# A nanobody against a helical face of a Hymenobacter tetratricopeptide repeat protein

The starting design is a nanobody that lies across helices of a tetratricopeptide repeat protein from Hymenobacter. All structures and changes in binding described here come from computation, not experiment.

Target, possibly one domain of the protein: MPEPMSRAEHLQWAKDRALAYVDAGDLASAGASFLSDLSKHPAIKPGTVHLLYALEALSGGLNTPDKVRAFINGTN

Starting binder: QVQLQESGGGLVQAGGSLRLSCAVSGIIFSDSEFYWYRQAPGKQRELVAIITRDDIRLYADSAKGRFTISRDNTKNTVYLQMDNLKPEDTAVYYCNAIPPRGFYWGQGTQVTVSS

Here is the predicted structure of the unmutated complex.
């Protein structure tokens, strides 16, 4: 029986999946993937990240691949 | 199995109104967040409005005061009411659903605002 992912392992898994969408040029799906994956681990409080994502996206702060990568990689 | 079907787009004169609908099946609607994006030709998809599971509603600056996102849990439908439309609102509008597992896009509905 596999061990459950730690918070750090789950976070990195969510980042890796979202970054694949960034690499494919699909920035909106990168965000959706990231938010969805983060909500699946009990040690992660999804409300804060969802709100930060929303505020950045709505202000145009996530409109390039580099900005989306920075948001994803900077989430702890 | 999961379906998001947008409707309500069309051609409208500047200053007019449209109401977009996104009918949803195959997910737990009340546990989902919903987003409206739009994409004009040659541009990236742009987030316009968000409604959270707790009915918190947020808008891009370009939409504030003119657009209203809402949902009806009894009809499994998300809405975007768009008032005082401008030619720069011309785009394909996409519904995006984020339930507890996965994320899903609709096919889009065209909104064209003539001057």
């Amino acid at each position: 029986m596999p061990e459950p992912m730690s918070r750090a392992e789950h976070l990195q898994w969510a980042k890796d999946r979202a970054l694949a969408y960034v690499d494919a040029g699909d920035l909106a799906s990168a965000g959706a993937s990231f938010l969805s994956d983060l909500s699946k681990h009990p040690a992660i409080k999804p409300g804060t990240v969802h709100l930060l994502y929303a505020l950045e996206a709505l202000s145009g702060g996530l409109n390039t691949p580099d900005k989306v990568r920075a948001f994803i990689n900077g989430t702890n | 199995q999961v379906q998001l079907q947008e409707s309500g787009g069309g051609l409208v004169q500047a200053g007019g109104s449209l109401r977009l609908s996104c009918a949803v099946s195959g997910i737990i609607f009340s546990d989902s967040e919903f987003y409206w994006y739009r994409q004009a030709p040659g541009k990236q998809r742009e987030l316009v409005a968000i409604i959270t599971r707790d009915d918190i509603r947020l808008y891009a600056d370009s939409a504030k005061g003119r657009f209203t996102i809402s949902r009806d849990n009894t009809k499994n439908t998300v809405y975007l009411q768009m008032d005082n439309l401008k030619p720069e609102d011309t785009a394909v509008y996409y519904c995006n659903a984020i339930p507890p597992r996965g994320f899903y896009w609709g096919q889009g509905t065209q909104v064209t605002v003539s001057s």

Numbering runs sequentially along each chain, without an antibody scheme. The binder's CDR3 sets I98 and F103 around target A32. CDR2 and framework L47 cover target A54, A57 and L58, while E33 in CDR1 meets target H50. Framework Y37 and W105 rest on target A28 and hydrogen-bond to target Y53 and S29, respectively. All replacements are in the binder.

## CDR3 and the CDR2 patch

The first mutant is R101->E, at a CDR3 arginine that lies against target K40. Predicted binding is improved, and this becomes the running best. The glutamate only grazes target S36 and K40, but hydrogen bonds appear from binder E33 to target H50 and from the binder's P100 backbone to target S36. Removing a positive charge beside a lysine probably relieves repulsion.

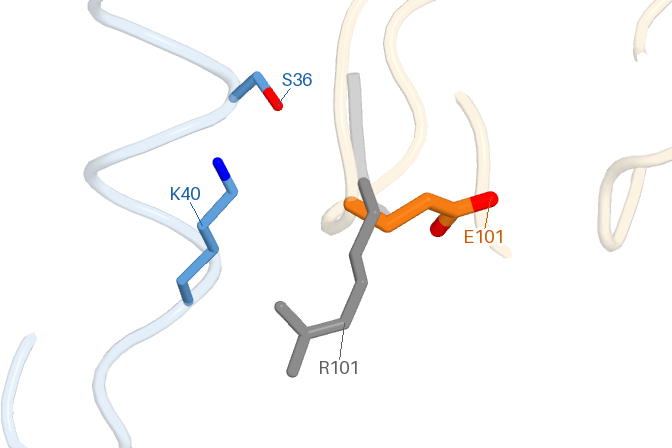
R101->E beside target S36 and K40, with the old side chain gray, the new one orange and target residues blue. In every panel, a dashed line is a polar contact in that particular model; some don't hold up in repeat predictions, and the text doesn't count them.

Next comes I50->E + I98->V, where I50 touches target A54 and I98 touches target A32, L35 and S36. The pair comes out far behind in the prediction and is dropped. No reliable pose emerges. Burying a carboxylate on a nonpolar patch could be costly, though this mutant cannot separate the replacements.

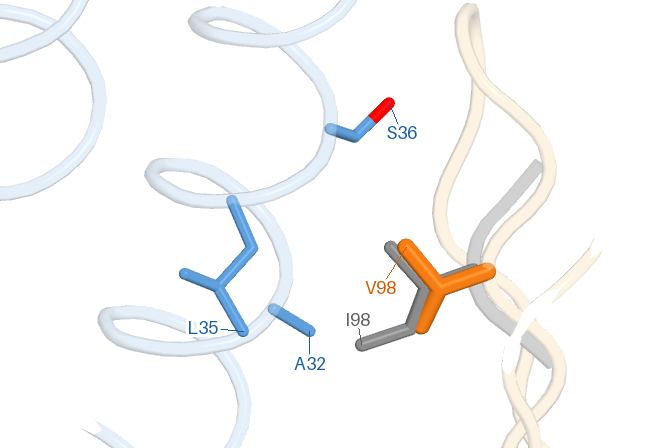
I98->V, overlaid on the earlier pose, with target A32, L35 and S36.

In L58->M + P99->S, the CDR2 leucine rests on the target's own L58, and the proline's backbone hydrogen-bonds to target S36. Predicted affinity is higher, so both are kept. The methionine spreads across target A54, L55 and L58. The serine retains the backbone bond, although binder P100 loses its own. A longer, flexible side chain may cover this hydrophobic patch better, but the serine could also contribute.

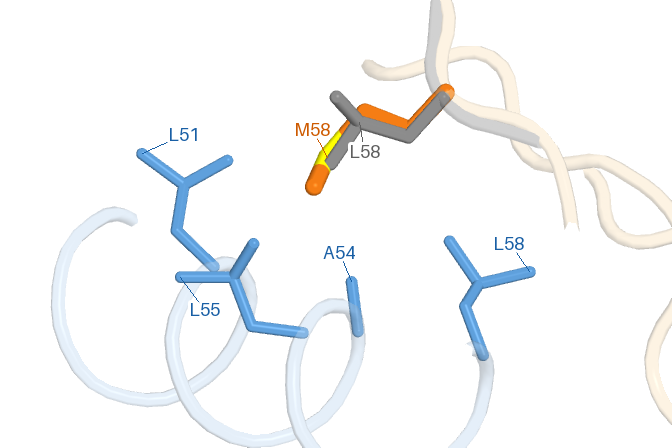
L58->M with target L51, A54, L55 and L58.

## Around target A32

F103->P replaces a ring that lies over target Y21, S29, A32 and S33. Predicted binding is essentially unchanged, and phenylalanine stays. Proline touches target A32 and S36. Binder W105 trades its hydrogen bond to target S29 for contact with A32, and binder Q44 bonds to the backbone of target G25. These adjustments may offset the missing aromatic ring.

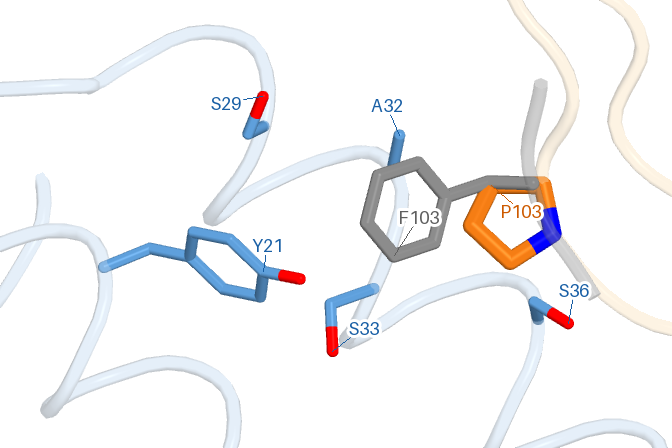
F103->P with target Y21, S29, A32, S33 and S36.

I98->Q puts an amide where isoleucine meets target A32, L35 and S36. Predicted affinity is lower, and the mutant is set aside. Glutamine touches target A32 and hydrogen-bonds to its backbone, but gives up L35 and S36. Binder E33 and Y35 lose their packing against target H50 and Y53, and binder G102 its backbone bond to target S36. The site seems to prefer a branched, nonpolar side chain.

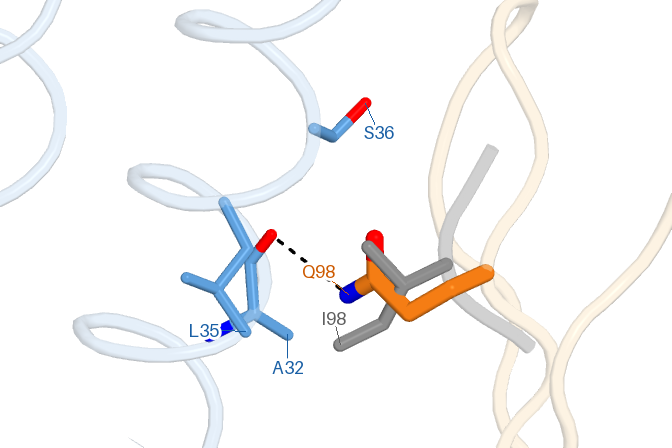
I98->Q with target A32, L35 and S36.

With F103->L, an aliphatic side chain takes the ring's place over target Y21, S29, A32 and S33. Predicted binding is sharply reduced, so the running best stands. Leucine reaches only target A32 and S33, and the backbone bond from binder G102 to target S36 disappears. Its shape may fit poorly without allowing the adjustments seen with proline.

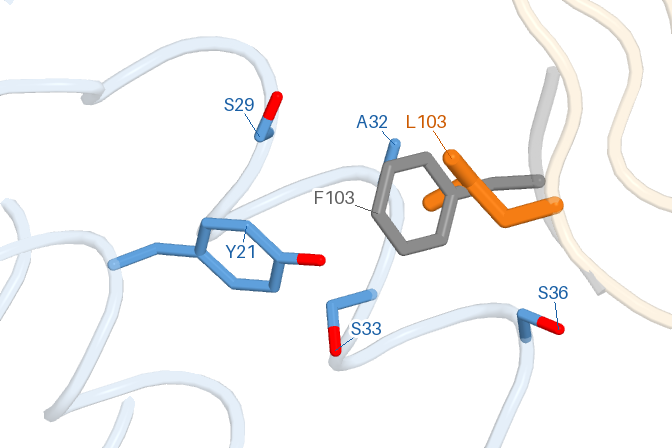
F103->L with target Y21, S29, A32, S33 and S36.

M58->K + I98->T + F103->L alters the methionine on target A54, L55 and L58 along with both residues flanking target A32. It falls far behind in the prediction and is discarded. The binder has no dependable placement. F103->L may be enough to explain this, and added polarity at nonpolar contacts could compound it.

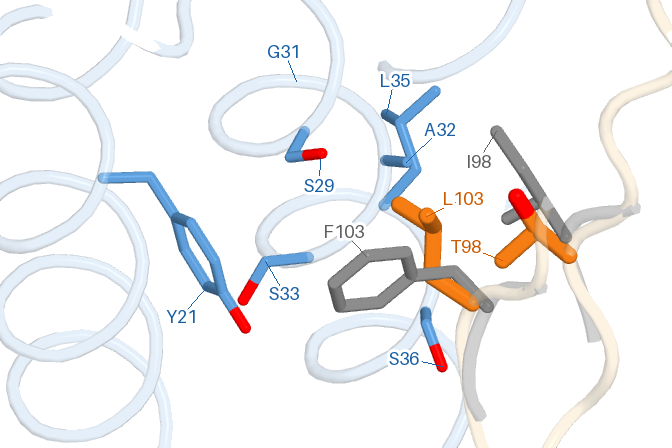
F103->L + I98->T, overlaid on the earlier pose, with target residues including Y21, A32, L35 and S36.

I98->V + G102->Y + F103->S changes the same flanking pair and the glycine whose backbone bonds to target S36. Predicted affinity is much lower, and none is kept. With the pose uncertain, contacts offer no explanation, though a bulky residue replacing glycine and a small one replacing the ring might reshape CDR3.

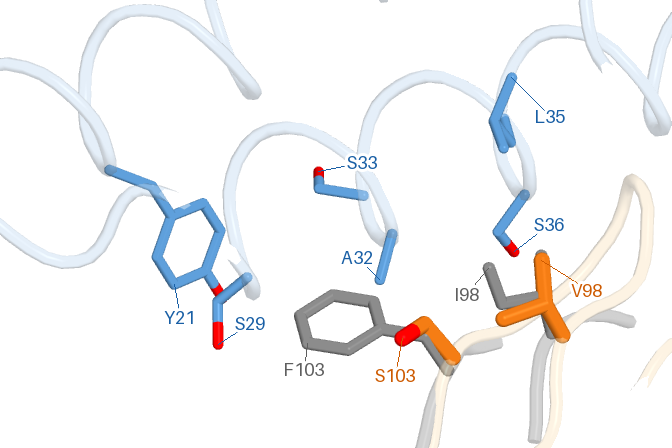
F103->S + I98->V, overlaid on the earlier pose, with target Y21, S29, A32, S33, L35 and S36.

## From target A54 across to L35

In Y35->L + I50->L, the CDR1 tyrosine leans on target Y53 and the isoleucine on target A54 and L58. The prediction is about level, leaving the running best in place. Binder L35 makes no lasting contact, binder L50 touches only target A54, and binder E33 stops packing against target H50. These lost contacts apparently matter little here.

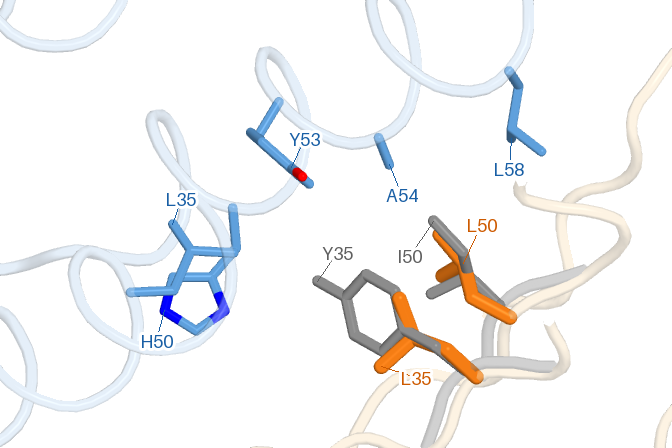
Y35->L + I50->L with target L35, H50, Y53, A54 and L58.

I98->V alone shortens the side chain facing target A32, L35 and S36. Predicted binding hardly moves, and isoleucine is retained. Valine reaches the same residues, consistent with a site that suits branched hydrophobics. This points to I50->E as the likelier cause of the earlier pair's decline.

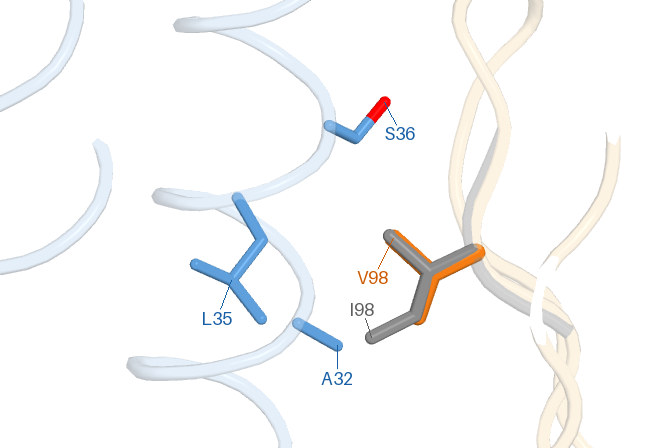
I98->V with target A32, L35 and S36.

I50->L + S99->N + P100->K involves residues that respectively touch target A54 and L58, bond through the backbone to target S36, and rest on target S39. The mutant comes out ahead in the prediction and becomes the running best. Each new residue keeps those contacts, while binder Y35 leaves target Y53. The contacts do not explain the gain, and no single replacement can be credited.

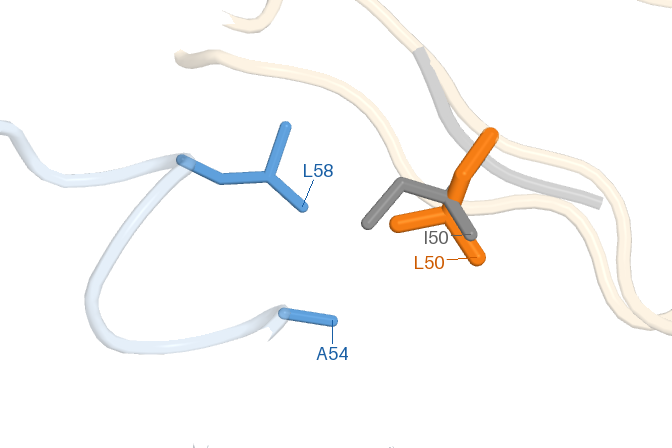
I50->L with target A54 and L58.

## CDR1 and the CDR3 loop

E33->S + F103->Y changes the glutamate hydrogen-bonded to target H50 and the ring over target Y21, S29, A32 and S33. Predicted binding is reduced, and neither carries forward. Serine has no stable partner. Tyrosine gains a hydrogen bond to target Y21 but loses contact with S29. Either the missing bond to target H50 or the added ring hydroxyl could be responsible.

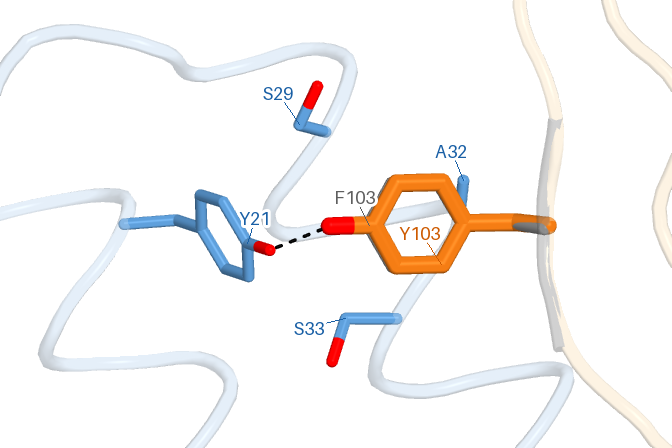
F103->Y with target Y21, S29, A32 and S33.

In Y59->F + K100->D + G102->N, the tyrosine brushes target L58, the lysine lies on target S39, and the glycine backbone bonds to target S36. Predicted affinity is about the same, so the running best holds. These contacts persist, and binder E101 adds a backbone bond to target K40. Backbone bonding may be why this stretch accepts different side chains.

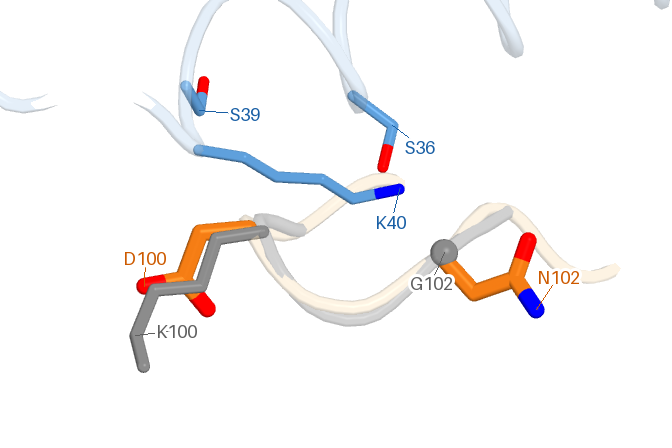
K100->D + G102->N with target S36, S39 and K40.

K100->I swaps the lysine on target S39 for a hydrophobic residue. It draws roughly level in the prediction and is not adopted. Isoleucine touches target S39 and K40. Since positive, negative and nonpolar residues all appear acceptable, this position probably contributes little through its side chain.

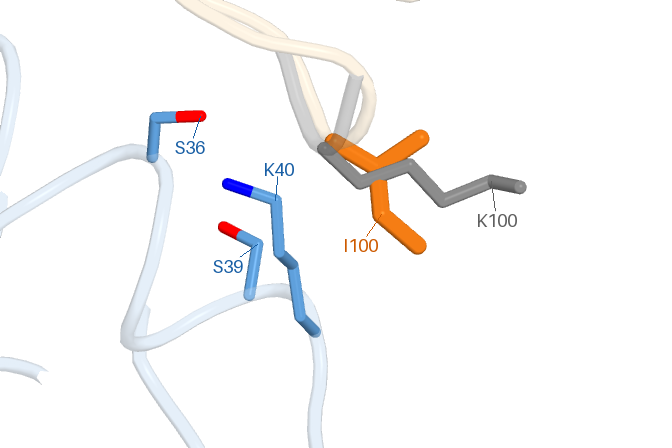
K100->I with target S36, S39 and K40.

## The binder's aromatic residues and their neighbours

Y35->M + F103->L replaces a tyrosine now only skimming target L35 and the ring on target Y21, S29, A32 and S33. Predicted binding is greatly reduced, and the pair is dropped. Methionine grazes target H50, and leucine holds no steady contact. Binder I98 exchanges target S36 for H50, binder E33 loses its bond to that histidine, and binder L50 leaves target A54. The whole binder seems to shift.

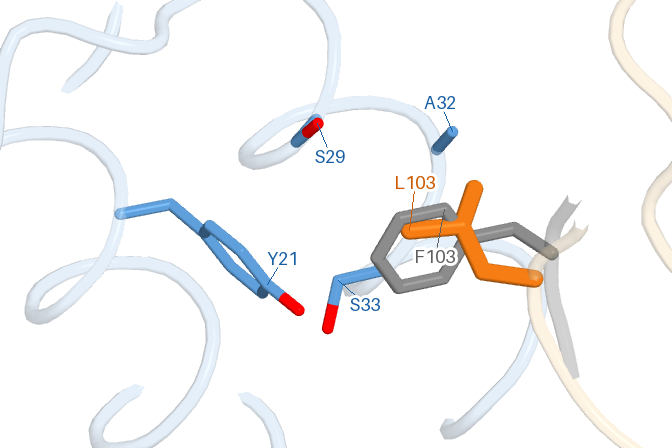
F103->L, from the paired mutant, with target Y21, S29, A32 and S33.

F103->L is then made alone in the running best, where the ring has those same partners. Predicted affinity is again far lower, and phenylalanine remains. Leucine keeps target S29, A32 and S33 but misses Y21. This replacement could account for the preceding result. Losing target Y21 is an incomplete explanation, however, because proline also gives it up.

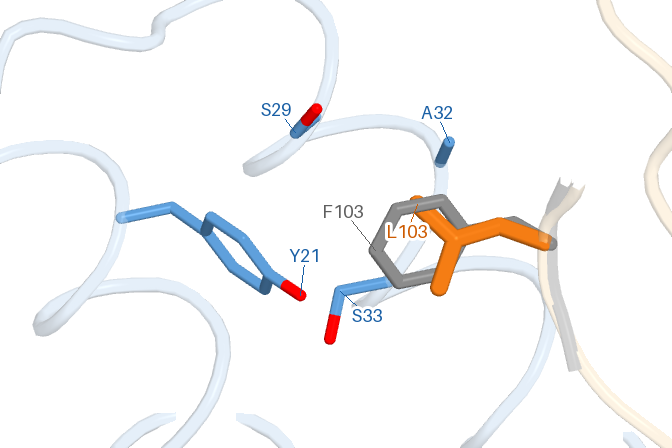
F103->L alone, with target Y21, S29, A32 and S33.

Y35->D + L50->F + Y59->E changes the tyrosines lightly touching target L35 and L58, and the leucine on target A54 and L58. The mutant lands far behind in the prediction and is not kept. No trustworthy pose is found. New acids near nonpolar surface, or crowding by the phenylalanine, are possible causes.

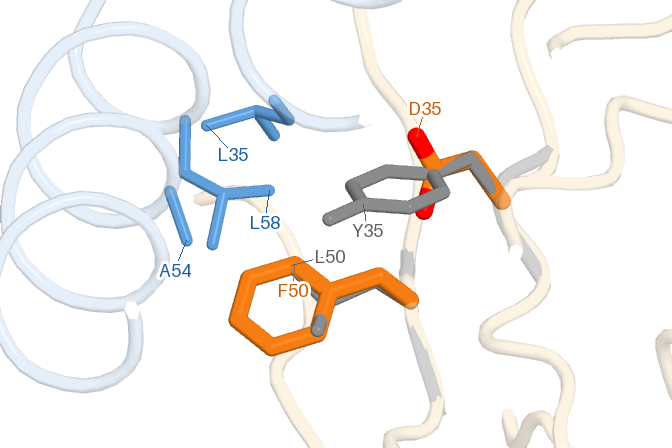
L50->F + Y35->D, overlaid on the earlier pose, with target L35, A54 and L58.

## The whole interface

The best design overall carries I50->L + L58->M + P99->N + P100->K + R101->E. Its predicted binding is much improved over the start, and its interface is modelled with confidence.

Final binder: QVQLQESGGGLVQAGGSLRLSCAVSGIIFSDSEFYWYRQAPGKQRELVALITRDDIRMYADSAKGRFTISRDNTKNTVYLQMDNLKPEDTAVYYCNAINKEGFYWGQGTQVTVSS

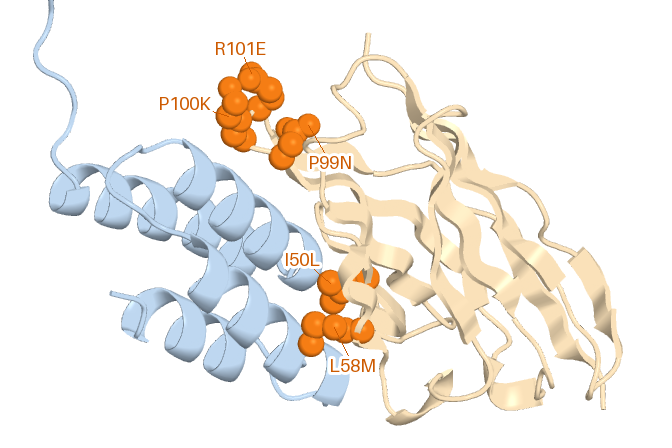
The final complex, with the target pale blue, the binder pale orange and side chains that differ from the start as orange spheres.

The predictions favor nonpolar cover for two parts of this target. Around target A32, they favor isoleucine or valine at binder position 98 and phenylalanine at 103, where proline is also tolerated. Over the target's L51 to L58 patch, they favor leucine or isoleucine at binder position 50 and probably methionine at 58.

Around these sit binder E33 against target H50, CDR3 backbone bonds to target S36, and the framework contacts of Y37, L47 and W105, none of the three tested by replacement. Near target K40, glutamate is preferred to arginine at binder position 101, while position 100 is permissive. The clearest things to avoid in the binder, by prediction, are leucine at 103 and glutamine at 98. Charged residues at 35, 50, 58 or 59 also look risky, though that evidence comes only from combined replacements.